Interviewer: How does an antibody grip helices whose surface mixes acids and bases with small hydrophobic patches? That is the problem posed by this four-helix bundle copper-binding protein from Bacteroidota.

The target is: MNQTHQHDNSQNKDLLSILAQCADECDTCFDACLDNERTDALTKAIRLCRDCAKICRVTASFVASNSEVAKQVVSLCADICKKCAEVCSQDTDIEKETMHCAKICRDCEEACRSYK

The starting Fv is: VH: QVQLQQSDAELVKPGASVKISCKASGYTKTYYDIHWVKQKPEQGLEWIGYILLQAGFTKYNEKFKGKATLTADKSSSTAYMQLNSLTSEDSAVYFCKMDLVDYWGQGTTLTVSS VL: DIVMTQSQKFMSTSLGNRVSVTCKASQNVYNMLAWFQQKPGQSPKTLIYSASKRASGVPDRFTGSGSGTDFTLTINNVQSEDLAEYFCQQLYSTVDTFGGGTKLEIK

Modelled complex:
């Protein structure tokens, strides 16, 4: 029986769920940007979505395993989600996919920042 | 062809609880967000929150925390909103919607009457 | 919360005219703004997303413009079926908020 593990996992389940969604949204946004006529104008979004999807999935692993360094990894993940959301929301040629990705990345950043 | 079908109108007494459903059909994507919106007669729209239909993650407008609880049944592609401790201020039409596909449910009218 | 203000609650016009519905955000929402149409007794329908992009099936007489804090929905060549309430929504914040709405009457 692991009482500390169960206690931590209730909040971790919410974080793990948004990390998974954010990773999938970033991959969807990455693919949508590559299909766009203006792909060259979306280079920053493409690269940040790629990076954000990777870090969200890695962070989920550290959180689920209760790693000693999970706080540091979650903090980096929050920073990357913030940057991704900013680029996706500030592009004047925003598609539905980039708009939705920005919203999910902001929720993911918030959840990461609340990790104790 | 995506459709959002909401449960029927409800007439309830103050202090009761009600659970409104929103069944999604005609789509195959895994990660959809179902948003809930309140519209009182002669008033505008208020965003209540959303739930990720598959993952179960929820986000609430702070005004509705404690009033509304969002849940989902993955197997039936159905989202639920429970409203607690009902008062006349809760009488409204409640909509569910999907942002990515721009579909709105038909609305569920809730009347709280003494 | 980001407050969305539609200063005109009611507008009246004639067929064929051009009308502009305005929406002001209390802070920068970039172009993360949508416009909706709600006809009496119906569910809302998306007209414009990303401030200026028409949703599928929306006539080209509906146009959206603006960014940041000031947004406009323009209806050219107003038709009788445009009798509706129009409202904006910002999608930038983690808490979505709506404008108060503008009811359009057609003489």
């Amino acid at each position: 029986m692991n009482q500390t593990h169960q206690h931590d996992n209730s909040q971790n389940k919410d974080l793990l769920s948004i990390l998974a969604q954010c990773a999938d949204e970033c991959d969807t946004c990455f693919d949508a940007c590559l299909d766009n006529e203006r792909t060259d104008a979306l280079t920053k979004a493409i690269r940040l979505c790629r990076d954000c999807a990777k870090i969200c999935r890695v962070t989920a692993s550290f959180v689920a395993s209760n790693s000693e360094v999970a706080k540091q990894v979650v903090s980096l993940c929050a920073d990357i989600c913030k940057k991704c959301a900013e680029v996706c929301s500030q592009d004047t040629d925003i598609e539905k996919e980039t708009m939705h990705c920005a919203k999910i990345c902001r929720d993911c950043e918030e959840a990461c920042r609340s990790y104790k | 062809q995506v459709q959002l079908q909401q449960s029927d109108a409800e007439l309830v007494k103050p202090g009761a609880s009600v659970k409104i459903s929103c069944k999604a059909s005609g789509y195959t994507k895994t990660y959809y967000d179902i948003h809930w919106v309140k519209q009182k007669p002669e008033q505008g729209l208020e965003w209540i929150g959303y739930i990720l239909l598959q993952a179960g993650f929820t986000k609430y407008n702070e005004k509705f925390k404690g009033k509304a609880t969002l849940t989902a049944d993955k197997s039936s592609s159905t989202a639920y909103m429970q409203l607690n401790s009902l008062t006349s201020e809760d009488s409204a039409v409640y909509f569910c919607k999907m942002d990515l596909v721009d579909y709105w449910g038909q609305g569920t009218t809730l009347t709280v009457s003494s | 919360d980001i407050v969305m203000t539609q200063s005109q609650k009611f507008m009246s016009t004639s067929l064929g005219n051009r009308v502009s519905v305005t929406c002001k955000a209390s802070q920068n929402v970039y172009n993360m703004l949508a416009w909706f149409q709600q006809k009496p007794g119906q569910s809302p329908k998306t007209l414009i997303y990303s401030a200026s992009k028409r949703a599928s099936g929306v006539p080209d007489r509906f146009t959206g413009s603006g960014s940041g804090t000031d947004f406009t929905l323009t209806i050219n060549n107003v038709q009788s079926e445009d009798l509706a309430e129009y409202f904006c929504q910002q999608l930038y914040s983690t808490v979505d908020t709506f404008g108060g709405g503008t009811k359009l009457e057609i003489k």

Designer: All structures and outcomes here are computed, so they are plausible but unmeasured. Binder residues carry HC or LC, for heavy or light chain, and unlabelled residues are the target's. Numbering is sequential along each chain.

Interviewer: What comes of HC p.Asp33Ser, HC p.Leu52Ile, HC p.Leu100Pro and LC p.Tyr92Asn?

Designer: The originals, in order, hydrogen-bond to His100, rest against Gln21, graze Lys96 and hold Arg106. This step is predicted to be deleterious. The pose shifts, HC Ile52 meets Ile18 and Asp107, HC Ser33 loses contact, and LC Asp96 releases Lys103. Those polar losses may explain it.

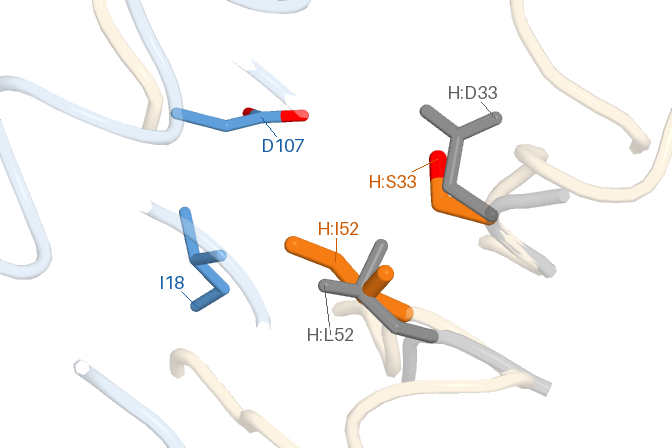
HC p.Leu52Ile and HC p.Asp33Ser near Ile18 and Asp107, the old binder overlaid on the new pose, with old side chains gray, new ones orange and target residues blue. Here and below, any dashes link polar atoms that lie close in one sampled model; only those that persist from model to model count as bonds in the text.

Interviewer: And HC p.Tyr31Ser with HC p.Ala55Asn?

Designer: The tyrosine lies against Gln21 and Asp24, while the alanine skims Ser17. The pair is predicted to be beneficial and enters the working design. HC Ser31 hydrogen-bonds to Gln21, and HC Asn55 to the Ser17 backbone. Compact polar groups probably suit this polar stretch of helix.

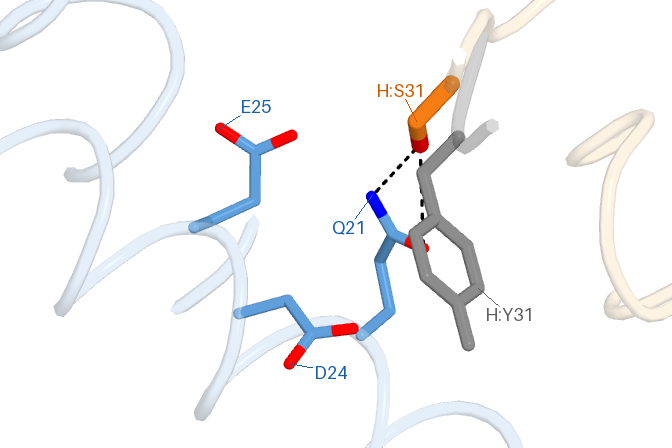
HC p.Tyr31Ser beside Gln21, Asp24 and Glu25.

Interviewer: What about HC p.Tyr50Arg, HC p.Asp102Ala, LC p.Ser50Lys and LC p.Thr94Val?

Designer: The first three sites engage Asp107, Lys96 and Ile94; the threonine meets Lys103, Arg106 and Glu110. The prediction is strongly deleterious. LC Lys50 finds hydrogen bonds and HC Arg50 pairs with Asp107, but that arginine also approaches Lys103. Repulsion and the lost Lys96 salt bridge may outweigh the gains.

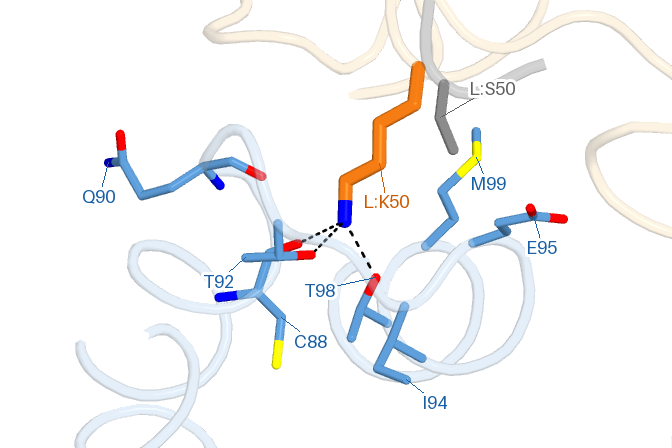
LC p.Ser50Lys among Cys88, Gln90, Thr92, Thr98 and Met99.

Interviewer: How about HC p.Leu100Gly, LC p.Lys53Ser, LC p.Leu91Ile and LC p.Tyr92Phe?

Designer: Both leucines touch Met99, the lysine pairs with Glu95, and the tyrosine spans Ser89 and Arg106. Together these are predicted to be strongly deleterious. LC Ile91 keeps Met99 and LC Phe92 keeps Arg106, but HC Gly100 and LC Ser53 disengage, probably sacrificing packing and charge pairing.

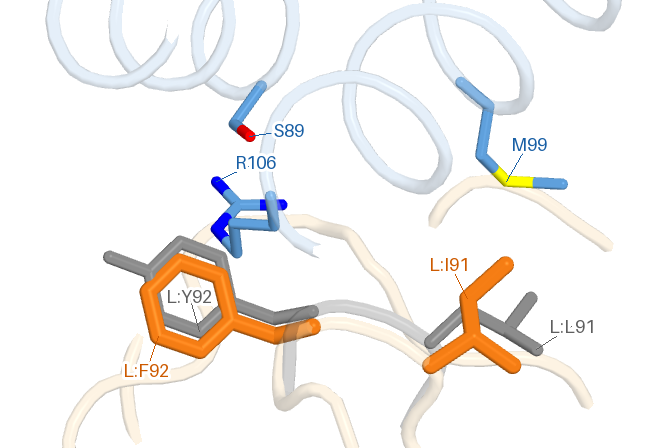
LC p.Tyr92Phe and LC p.Leu91Ile with Ser89, Met99 and Arg106.

Interviewer: What follows from HC p.Asp33Tyr, HC p.Leu100Arg, LC p.Leu33Ile and LC p.Ser50Asn?

Designer: Both HC residues contact His100, while the LC pair grazes Met99 and touches Ile94. The step is predicted to be deleterious. HC Tyr33 and HC Arg100 reach Glu25, but the arginine gives up leucine's packing against Met99 and Lys103, possibly a poor trade.

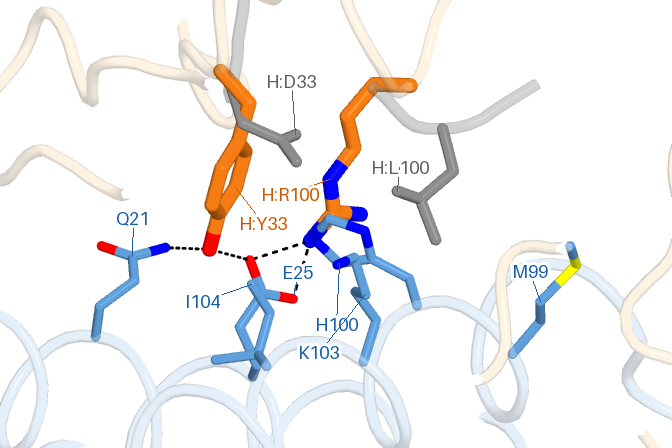
HC p.Asp33Tyr and HC p.Leu100Arg around Gln21, Glu25, Met99 and His100.

Interviewer: Suppose HC p.Asp33Tyr comes with HC p.Asn55Leu, HC p.Lys59Asn and LC p.Tyr30Gln?

Designer: The originals engage His100, Ser17, Glu110, and Ser89 with Gln90. That is predicted to be severely deleterious. HC Tyr33 and HC Asn59 hydrogen-bond to Asp107, which apparently cannot repay losing the Glu110 salt bridge and Ser17 backbone bond.

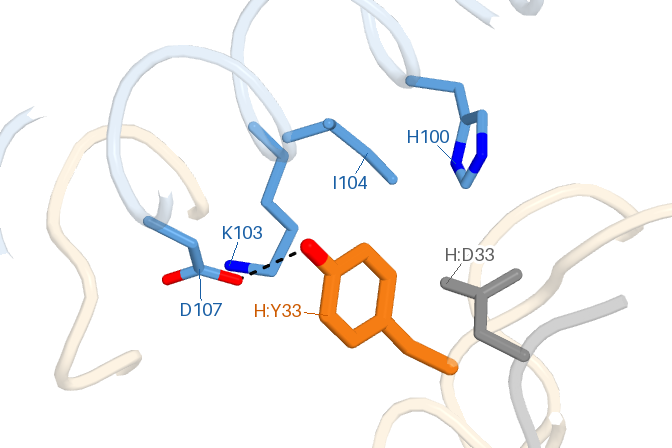
HC p.Asp33Tyr with His100, Lys103, Ile104 and Asp107.

Interviewer: And LC p.Tyr49His with LC p.Leu91Gln?

Designer: The framework tyrosine covers Glu95 and Lys96; the leucine touches Met99. The predicted effect is deleterious. LC His49 retains only Lys96, and LC Gln91 merely brushes Lys103. Methionine probably prefers a nonpolar neighbour.

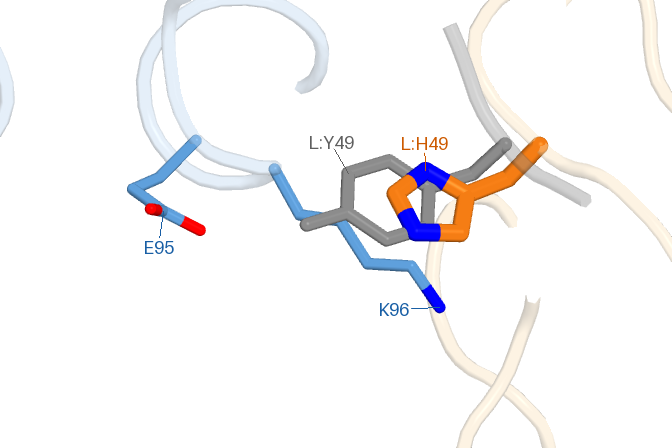
LC p.Tyr49His beside Glu95 and Lys96.

Interviewer: What do HC p.Ser31Thr and LC p.Tyr92Arg do?

Designer: The serine bonds to Gln21, and the tyrosine holds Ser89 and Arg106. Replacing them is predicted to be deleterious. HC Thr31 loses that bond, while LC Arg92 brings positive charge beside Arg106. Either could be responsible.

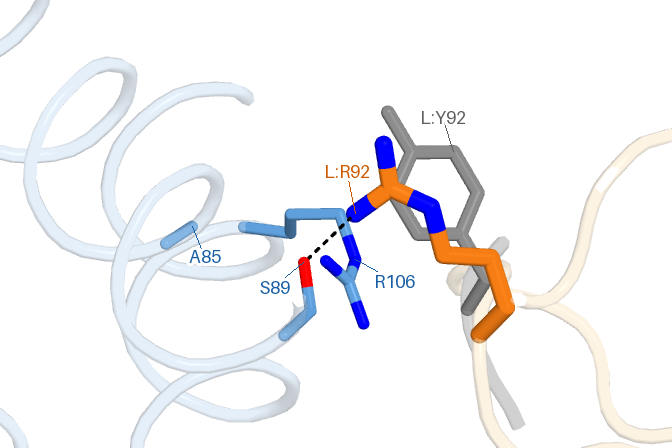
LC p.Tyr92Arg near Ala85, Ser89 and Arg106.

Interviewer: How does HC p.Asp33Tyr fare with LC p.Thr94Ile?

Designer: The aspartate hydrogen-bonds to His100, the threonine to Lys103 and Glu110. This is predicted to be deleterious. HC Tyr33 bonds to Gln21 and Glu25, LC Ile94 leans on Asp107, and HC Tyr50 loses Asp107. The substitutions seem to disrupt an existing polar network.

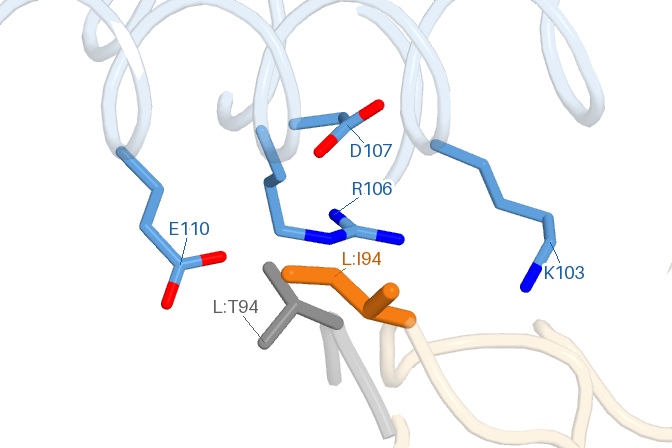
LC p.Thr94Ile among Lys103, Arg106, Asp107 and Glu110.

Interviewer: What of HC p.Leu52Thr and HC p.Asn55Thr?

Designer: The leucine touches Gln21 and the asparagine bonds to Ser17. The step is predicted to be neutral, so the working design stands. HC Thr52 gains a hydrogen bond to Gln21 as HC Thr55 loses the one to Ser17, and the changes may cancel.

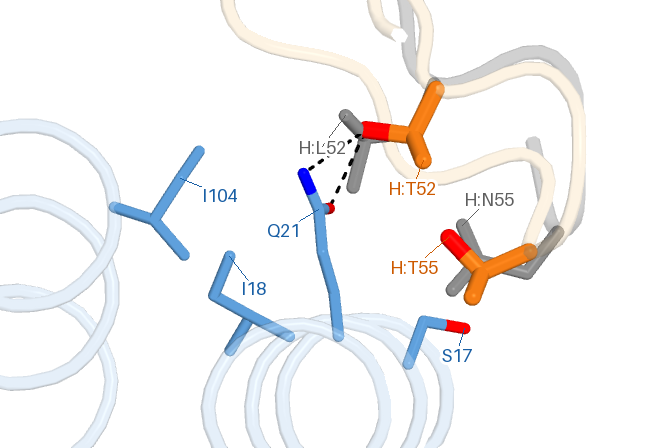
HC p.Leu52Thr and HC p.Asn55Thr with Ser17, Ile18, Gln21 and Ile104.

Interviewer: And HC p.Ser31Leu, HC p.Phe57Leu, HC p.Asp99Glu and LC p.Tyr30Leu?

Designer: Beforehand, these bond to Gln21, cover Asp14 and Ile18, graze His100, and cover Ser89 and Gln90. The set is predicted to be strongly deleterious. No reliable binding arrangement emerges, so contacts cannot explain why.

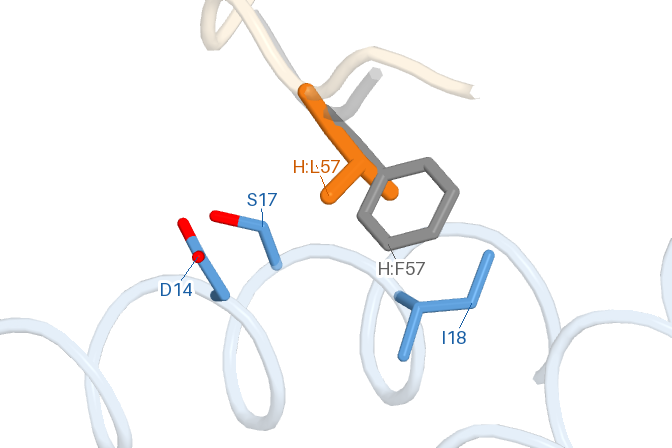
HC p.Phe57Leu with Asp14, Ser17 and Ile18.

Interviewer: What happens with HC p.Tyr50Phe and LC p.Asp96Ser?

Designer: The tyrosine hydrogen-bonds to Asp107, and the aspartate pairs with Lys103. The outcome is predicted to be deleterious. HC Phe50 preserves the packing, but both polar links vanish, suggesting that shape alone is insufficient here.

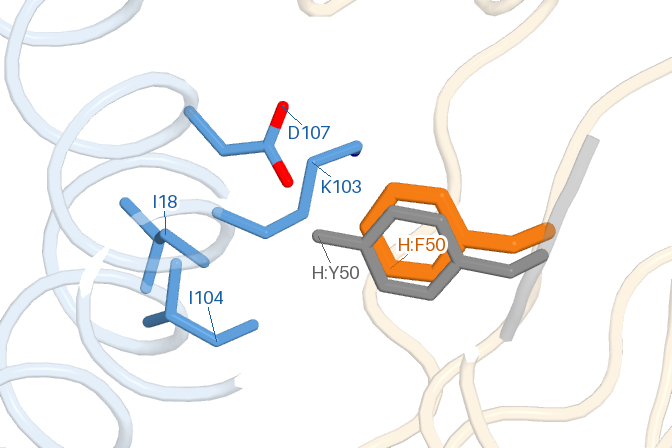
HC p.Tyr50Phe near Ile18, Lys103, Ile104 and Asp107.

Interviewer: How about HC p.Leu52Ile with LC p.Ala55Asp?

Designer: The leucine rests on Gln21; the alanine has no lasting contact. This step is predicted to be beneficial, and both substitutions carry forward. HC Ile52 keeps Gln21, while LC Asp55 forms a salt bridge with Lys96. Recruiting an idle position is a plausible reason, though neither substitution appears alone.

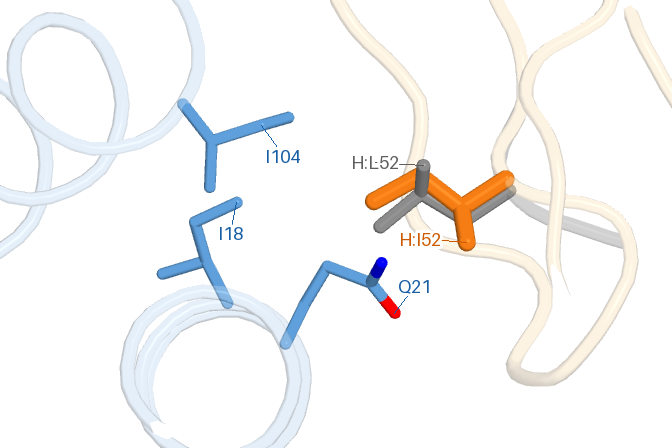
HC p.Leu52Ile beside Ile18, Gln21 and Ile104.

Interviewer: And HC p.Phe57Leu with LC p.Asp96Gly?

Designer: The ring covers Asp14 and Ile18, and the acid pairs with Lys103. A strongly deleterious effect is predicted. HC Leu57 still reaches Ile18, but LC Gly96 contacts nothing steadily and HC Asn55 loses its backbone bond. Abandoning the Lys103 salt bridge again looks costly.

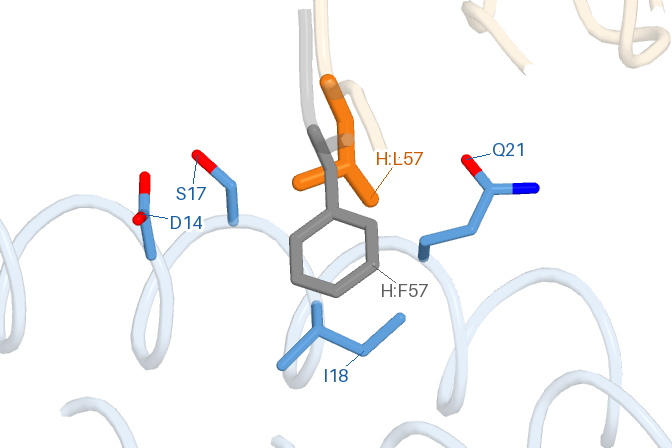
HC p.Phe57Leu among Asp14, Ser17, Ile18 and Gln21.

Interviewer: What about HC p.Lys59Tyr, HC p.Leu100Tyr, LC p.Tyr30Thr and LC p.Leu91Ala?

Designer: The lysine pairs with Glu110, both leucines meet Met99, and the tyrosine covers Ser89 and Gln90. This is predicted to be severely deleterious. HC Tyr100 retains Met99 and His100, but the salt bridge disappears and both smaller LC residues scarcely reach the target, probably loosening the fit.

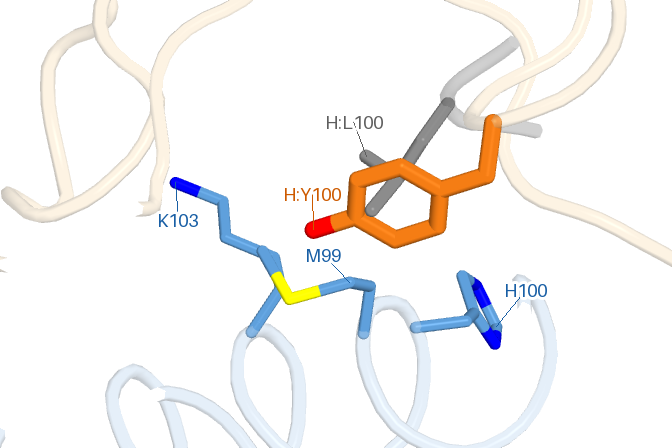
HC p.Leu100Tyr with Met99, His100 and Lys103.

Interviewer: Where do HC p.Ser31Tyr, HC p.Asn55Ser, LC p.Tyr30Gly and LC p.Met32Gln lead?

Designer: The serine now grazes Gln21, the asparagine bonds to Ser17, and both LC residues touch Ser89, the methionine also Met99 and Ala102. The prediction is strongly deleterious. HC Tyr31 regains Asp24, but HC Ser55 lacks the backbone bond, LC Gly30 disengages and LC Gln32 loses Ala102. Reduced packing may contribute.

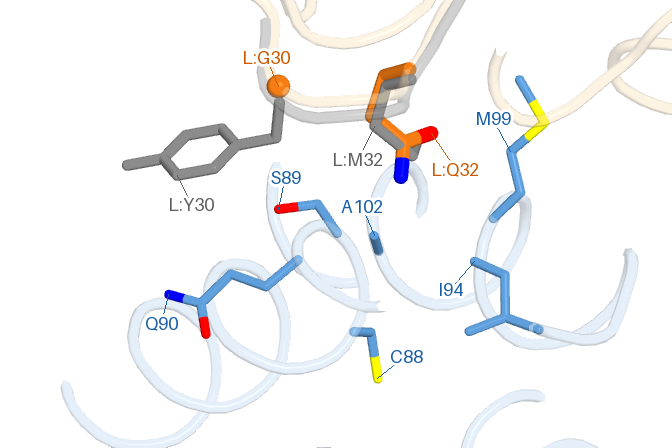
LC p.Met32Gln and LC p.Tyr30Gly around Ser89, Gln90, Met99 and Ala102.

Interviewer: And HC p.Phe57Tyr, HC p.Asp99Arg, LC p.Leu91Phe and LC p.Ser93Gly?

Designer: The originals cover Asp14 and Ile18, skim His100, touch Met99, and bond through the backbone to Lys103. The step is predicted to be beneficial and is kept. HC Tyr57 adds Ser17, HC Arg99 lies against His100, LC Phe91 retains Met99, and LC Gly93 only brushes Lys103. HC Lys59 gains a salt bridge to Asp107, though it nears Lys103 and HC Asp102 releases Lys96. Fuller packing may help, but no single substitution earns the credit.

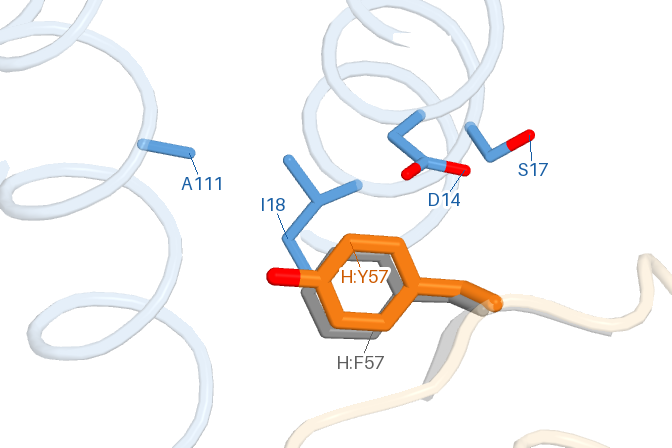
HC p.Phe57Tyr near Asp14, Ser17, Ile18 and Ala111.

Interviewer: Which design is best overall?

Designer: This working design, predicted to be far better than the start, with a confidently modelled interface. Its HC carries p.Tyr31Ser, p.Leu52Ile, p.Ala55Asn, p.Phe57Tyr and p.Asp99Arg; its LC carries p.Ala55Asp, p.Leu91Phe and p.Ser93Gly.

Its sequence is: VH: QVQLQQSDAELVKPGASVKISCKASGYTKTSYDIHWVKQKPEQGLEWIGYIILQNGYTKYNEKFKGKATLTADKSSSTAYMQLNSLTSEDSAVYFCKMRLVDYWGQGTTLTVSS VL: DIVMTQSQKFMSTSLGNRVSVTCKASQNVYNMLAWFQQKPGQSPKTLIYSASKRDSGVPDRFTGSGSGTDFTLTINNVQSEDLAEYFCQQFYGTVDTFGGGTKLEIK

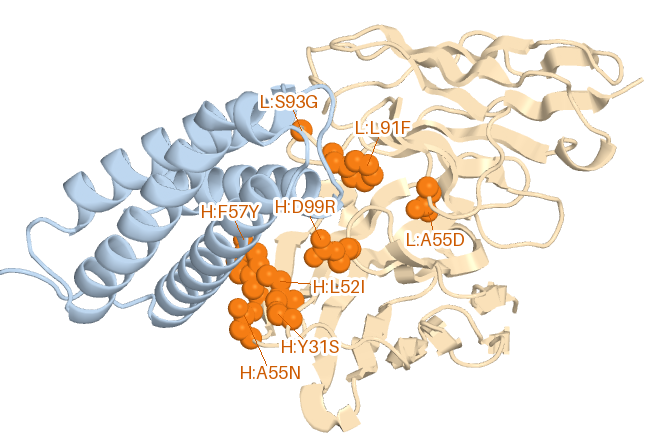
The whole final complex, target pale blue and binder pale orange, with side chains that differ from the start as orange spheres.

Interviewer: What does this target want from a binder?

Designer: The predictions favor matched charges: LC Asp96 for Lys103, LC Asp55 for Lys96, LC Lys53 for Glu95, and HC Lys59 for Asp107 and Glu110. They favor nonpolar packing around Met99 from HC Leu100, LC Met32 and LC Phe91, with aromatic cover from HC Tyr57, LC Tyr30 and LC Tyr92. Compact HC Ser31, HC Asp33 and HC Asn55 supply hydrogen bonds, as does HC Tyr50.

Because substitutions come in groups, these preferences are inferences. They argue against stripping the acid that faces Lys103, shrinking LC Tyr30, replacing HC Leu100, or putting bulky side chains where small polar ones already find partners.